# An antibody Fv against a DUF3846 domain-containing protein

The target is a DUF3846 domain-containing protein from Bacillota.

Target sequence: MKILICEPGKHPYEKDIEHTLENLQKIVGGYIQAIYPYDEQVAVICNEDGIFLDLEWNRVVEKYGPIKGTFFICGLDFDDFCDLTDEQIKRYKKRFWNPEMLIPTPDGMIQVVISE

Starting heavy and light chains, each numbered sequentially: VH: EVKLHQSGAELVNPGASVKISCKAPGYLFKYFAMEWVKQRPGHGLEWIGEIQPDNGKTNYNEKFKDKATFTADTSSNTAYMQLSSLTSDDSAVYYCAKDRLKYWGQGTTVTVSS VL: DIELTQSPSSMYASLGERVTITCKASQDIYNRLNWFQQKPGKSPKTLIYHASNLLDGVPSRFSGSGSGQDYSLIISSLEFEDMGIYYCLQLYKFPYTFGGGTKLELK

All structures and effects on binding here are a model's predictions, presumably reasonable but never measured.

## CDR-H1 and CDR-L1

Step 1 changes K to N at heavy position 30 and N to Y at light position 31. Heavy K30 forms a salt bridge with target D80, and light N31 rests against target F52. The variant is predicted to lose affinity, so the starting design remains the current lead. The model finds no reliable pose. Losing the charge pair could be responsible, as could the added bulk beside F52.

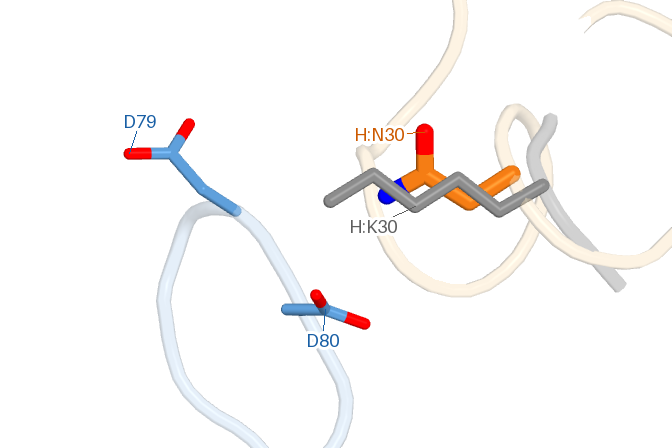
Heavy K to N at position 30 near target D79 and D80, with the old side chain gray, the new one orange and target residues blue. In every panel, a dashed line is a polar contact in that particular model; the description keeps to bonds found in a majority of the models.

Step 2 changes Y to L at heavy position 31, in CDR-H1. The tyrosine lies among target H19, T20, L21, L24, D80 and F81, hydrogen bonding to D80 and the H19 backbone. With leucine there, predicted binding weakens sharply, and no clear pose emerges. Leucine is hydrophobic, but probably cannot fill the space of a broad, flat ring.

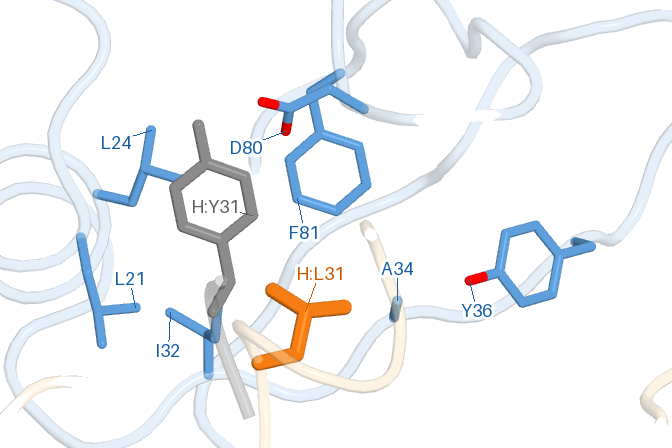
Heavy Y to L at position 31, with target L21, L24, D80 and F81.

Step 3 changes F to L at heavy position 32, whose ring covers the target strand residues I32, Q33 and A34. The modelled association seems to deteriorate greatly, leaving the binder without a settled position. Both side chains are nonpolar, so size and shape are the likely issue.

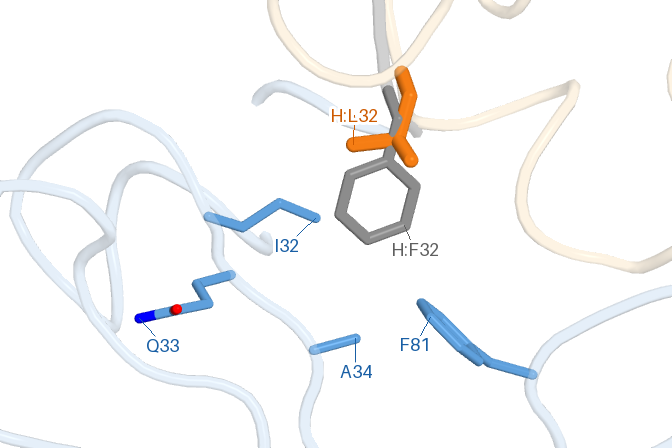
Heavy F to L at position 32, with target I32, Q33, A34 and F81.

Step 4 changes R to S at light position 32. This CDR-L1 arginine lies against target D49 and F52 and makes a salt bridge with D49. The variant is predicted to leave the binder far less able to bind. Its pose is uncertain, but serine presumably lacks both the charge to pair with D49 and the length to cover F52.

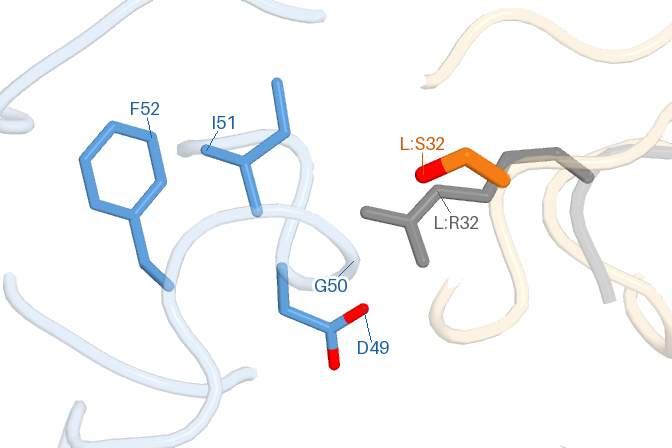
Light R to S at position 32, with target D49, I51 and F52.

## CDR-H3, CDR-H2 and the acidic loop

Step 5 changes K to M at heavy position 57 and R to N at heavy position 100. K57, in CDR-H2, has no consistent target contact, while R100, in CDR-H3, leans on target E48 and forms a salt bridge with it. The pair is predicted to weaken binding and is dropped. No dependable pose results. The lost salt bridge is the natural suspect, although neither change is tested alone.

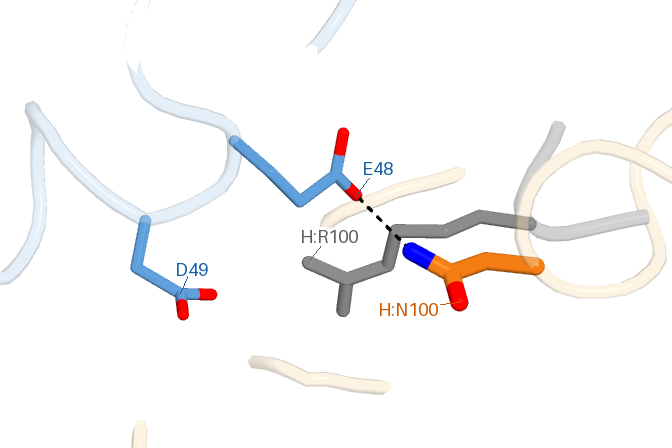
Heavy R to N at position 100, with target E48 and D49.

Step 6 changes D to I at heavy position 99 and Y to H at light position 30. Heavy D99 makes no lasting target contact, and light Y30 only grazes target F52. Relative to the current lead, computed binding deteriorates greatly, with no well-defined pose. The old contacts do not explain this; either residue might help shape its own loop.

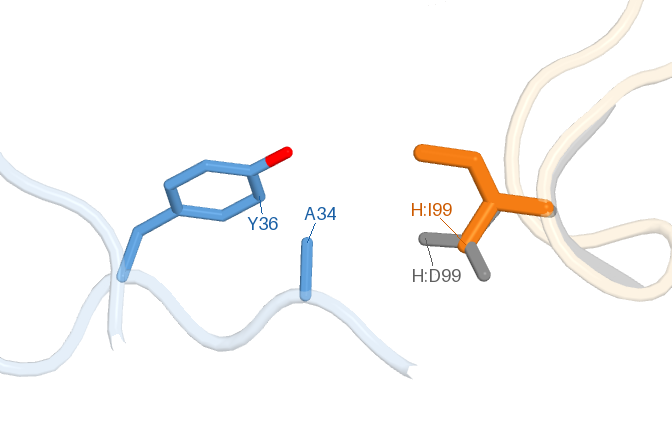
Heavy D to I at position 99, laid onto the earlier design's pose, with target A34 and Y36.

Step 7 changes R to Y at light position 32, again replacing the partner of target D49 and F52. The variant is expected to lose much of its affinity, and the model cannot place it reliably. Tyrosine offers bulk and a ring that might stack on F52, yet it fares poorly, as serine does. That suggests the positive charge matters beside D49.

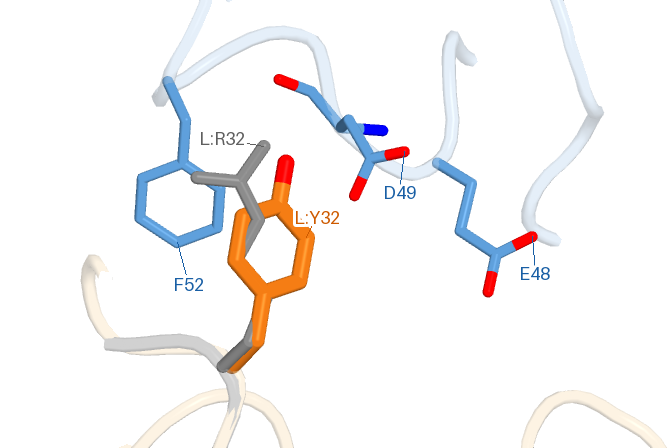
Light R to Y at position 32, laid onto the earlier design's pose, with target E48, D49 and F52.

Step 8 changes D to E at heavy position 54 and K to R at heavy position 102. D54, in CDR-H2, sits against target L21, and K102, in CDR-H3, just brushes target Q33. With these changes, modelled binding should strengthen, and the variant becomes the current lead. E54 keeps the L21 contact, while R102 forms a new salt bridge with target E48. Arginine's long reach and broad charged tip plausibly suit this acidic spot, though the longer glutamate may also contribute.

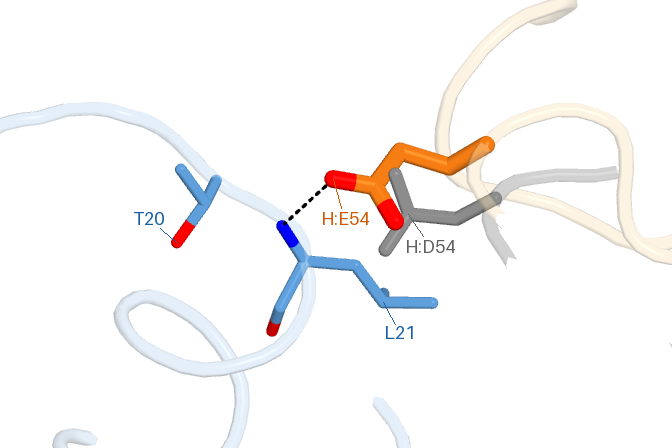
Heavy D to E at position 54, with target T20 and L21.

## The surface around target L21

Step 9 changes Y to S at heavy position 31. The tyrosine still contacts target H19, T20, L21, L24 and F81, with hydrogen bonds to D80 and the H19 backbone. The predicted association seems to worsen greatly, and no pose stands out. Serine keeps a hydroxyl but probably leaves the ring's hydrophobic surroundings unfilled.

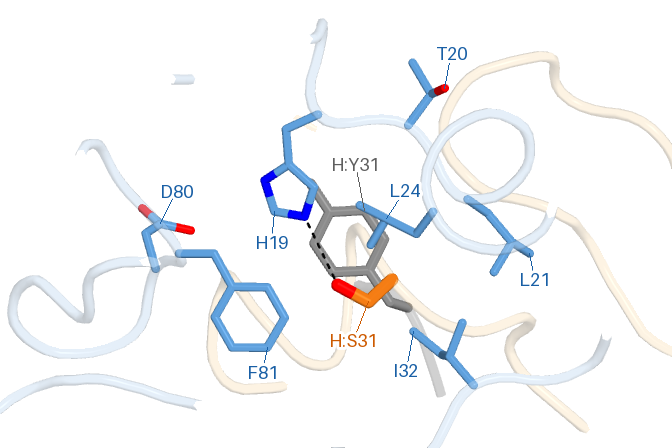
Heavy Y to S at position 31, with target H19, L21, L24, D80 and F81.

Step 10 changes E back to D at heavy position 54, which touches target L21, and L to H at light position 91, a CDR-L3 residue without regular target contact. The model suggests a binder far less able to bind, with no trustworthy pose. Because the starting design accommodates heavy D54, suspicion falls on light H91, which might disturb the antibody's own packing. This step cannot separate the two.

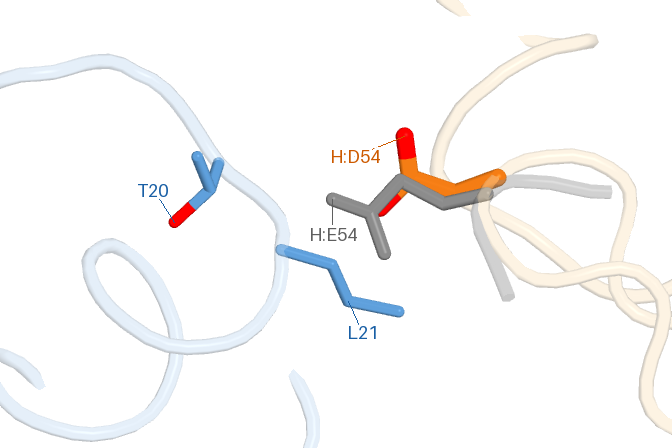
Heavy E to D at position 54, with target T20 and L21.

## CDR-H1 beside target D79

Step 11 changes Y to L at heavy position 27 and N to G at light position 31. Heavy Y27 lies against target Y36, L76, D80 and F81, and light N31 against target F52. The pair is predicted to strengthen binding, and both changes enter the current lead.

Heavy L27 loses the tyrosine's packing but hydrogen bonds through its backbone to target D79, while light G31 hardly reaches F52. Heavy G26 loses its backbone bond with target F78, and heavy Y31 trades packing on target H19 and T20 for D80. CDR-H1 appears to reseat itself, perhaps more comfortably, but neither change can take sole credit.

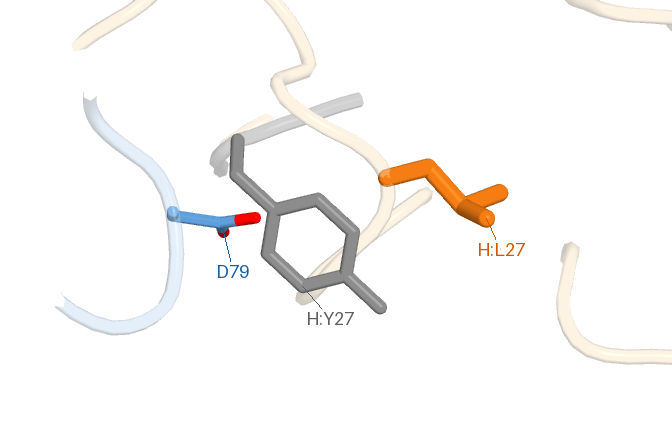
Heavy Y to L at position 27 near target D79, with the old binder laid onto the new pose.

Step 12 changes G to N at heavy position 26, whose backbone now hydrogen bonds to target D79. Against the current lead, computed binding deteriorates, so glycine stays. Asparagine touches D79, but the hydrogen bond is gone. Glycine's flexibility may permit a backbone shape that makes this bond possible.

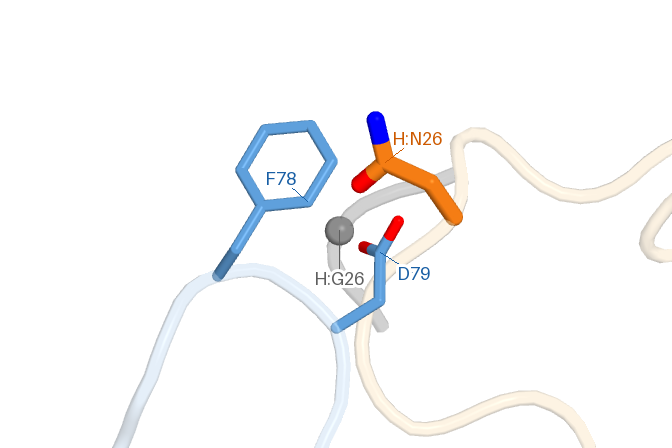
Heavy G to N at position 26, with target F78 and D79.

Step 13 changes L to I at heavy position 28. The leucine nestles against target L76, D79, D80 and F81, with a backbone hydrogen bond to D79. The variant is predicted to gain affinity and becomes the current lead. Isoleucine keeps the same neighbours without the hydrogen bond. Elsewhere, heavy Y31 shifts its packing from target D80 back to T20, and light H50 picks up target I51. Branching nearer the backbone may improve the fit, although the contacts give no clear explanation.

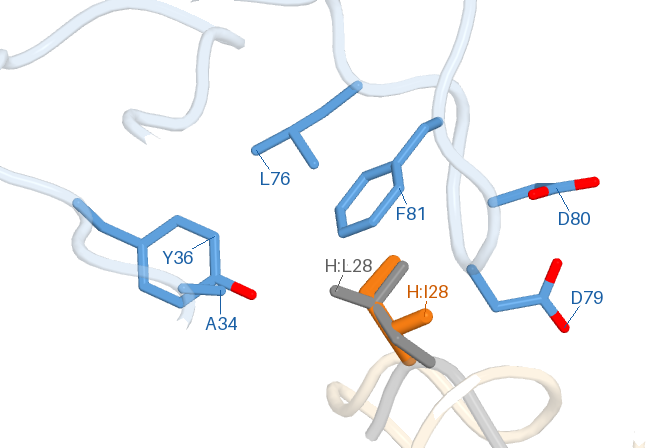
Heavy L to I at position 28, with target L76, D79, D80 and F81.

## The L21 helix and its neighbours

Step 14 changes F to S at heavy position 32 and N to Y at heavy position 55. F32 now covers target I32, A34 and F81, while N55 only skims target L21. With both applied, modelled binding should weaken greatly, and the pose is unresolved. Losing the ring is a likely cause, given the result with leucine at position 32, but the bulky Y55 could add to the damage.

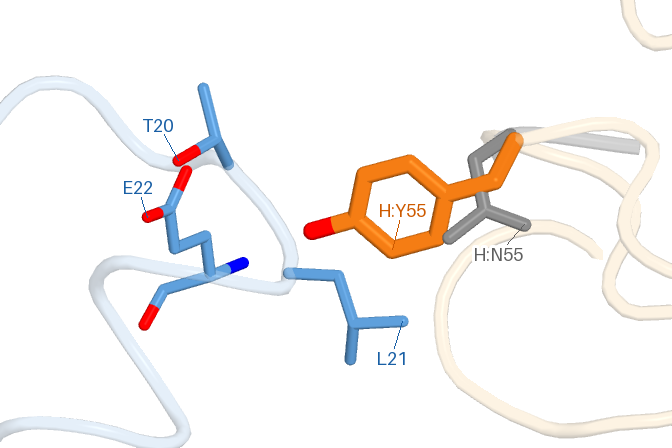
Heavy N to Y at position 55, laid onto the earlier design's pose, with target T20, L21 and E22.

Step 15 changes Y to D at heavy position 31 and Q to K at heavy position 52. Heavy Y31 contacts target T20, L21, L24 and F81 and retains its bonds to D80 and the H19 backbone; heavy Q52 touches L21. The computed association seems to deteriorate severely, with no convincing pose. Aspartate would put a negative charge among hydrophobic residues and near target D80, which probably hurts. The lysine's share is unknown.

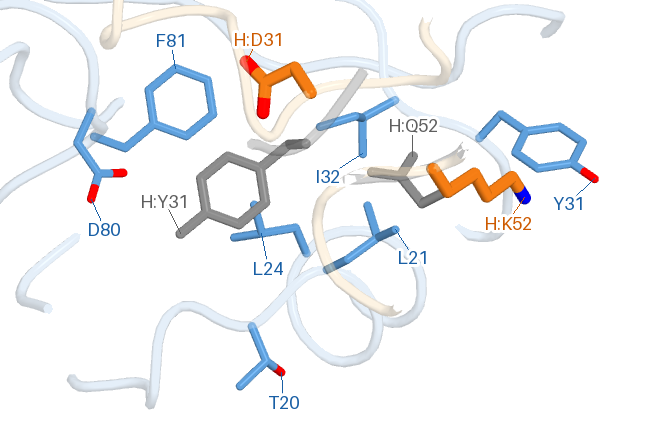
Heavy Y to D at position 31 and Q to K at position 52, laid onto the earlier design's pose, with target L21, L24, D80 and F81.

Step 16 changes Y to F at heavy position 31, removing the hydroxyl from the residue that hydrogen bonds to target D80 and H19. The variant is predicted to leave the binder better able to bind, and it becomes the current lead. F31 makes neither hydrogen bond, yet fits against target H19, T20, L21, L24 and F81. Alongside the leucine, serine and aspartate results, this points to the ring as the essential feature. The hydroxyl's bonds may not repay the cost of taking it out of water.

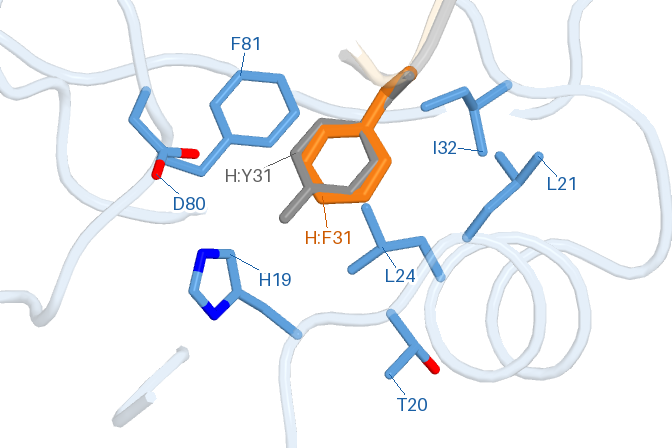
Heavy Y to F at position 31, with target H19, T20, L21, L24 and F81.

Step 17 changes E to L at heavy position 54 and R to F at light position 32. Heavy E54 touches target L21 and hydrogen bonds to its backbone, while light R32 still contacts target F52 and pairs with D49. The combination is predicted to weaken binding greatly and is not kept. There is no reliable pose to inspect, but neither new side chain can make its predecessor's polar bond. The earlier results at light position 32 suggest that losing arginine could suffice.

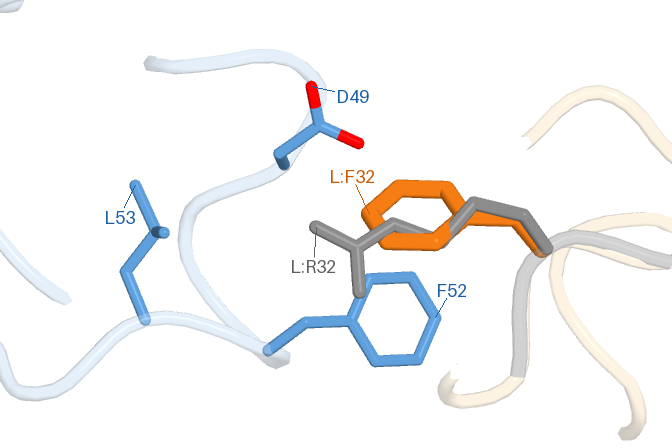
Light R to F at position 32, laid onto the earlier design's pose, with target D49, F52 and L53.

## The whole interface

The best design comes from step 16 and is predicted to bind far better than the start, with a well-defined interface. It carries heavy L27, I28, F31, E54 and R102, together with light G31.

Final sequences: VH: EVKLHQSGAELVNPGASVKISCKAPGLIFKFFAMEWVKQRPGHGLEWIGEIQPENGKTNYNEKFKDKATFTADTSSNTAYMQLSSLTSDDSAVYYCAKDRLRYWGQGTTVTVSS VL: DIELTQSPSSMYASLGERVTITCKASQDIYGRLNWFQQKPGKSPKTLIYHASNLLDGVPSRFSGSGSGQDYSLIISSLEFEDMGIYYCLQLYKFPYTFGGGTKLELK

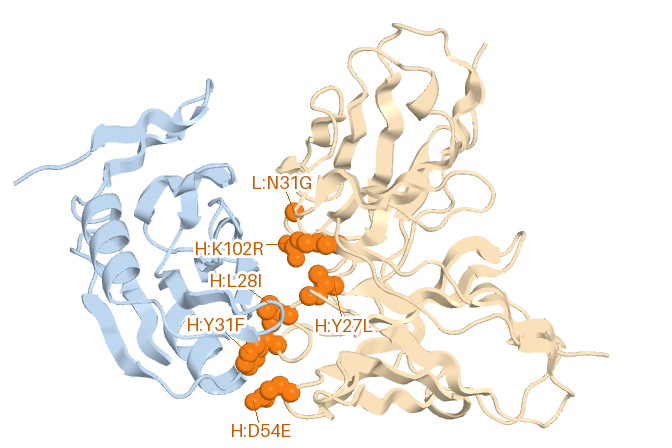
The final complex, with the target pale blue, the binder pale orange and side chains that differ from the start as orange spheres.

The predictions favor a hydrophobic CDR-H1, with aromatic rings at heavy positions 31 and 32. F31 fits among target L21, L24 and F81, where it outdoes tyrosine, and F32 covers target I32, A34 and F81. Beside them, isoleucine is preferred to leucine at heavy position 28, and glycine to asparagine at 26.

Around these rings, the predictions favor positive side chains facing the target's acids: light R32 at D49, heavy R100 and R102 at E48, and heavy K30 at D80. Only light R32 is tested alone. Heavy Q52 and E54 add contact at target L21, heavy N77 hydrogen bonds to D79, light Y49 bonds to Q33, and light H50 meets E48, I51 and F52.

The modelled results argue against non-aromatic residues at heavy positions 31 and 32 and against neutralizing the salt bridges. They also advise caution with residues that make little target contact, since changing them is not always harmless.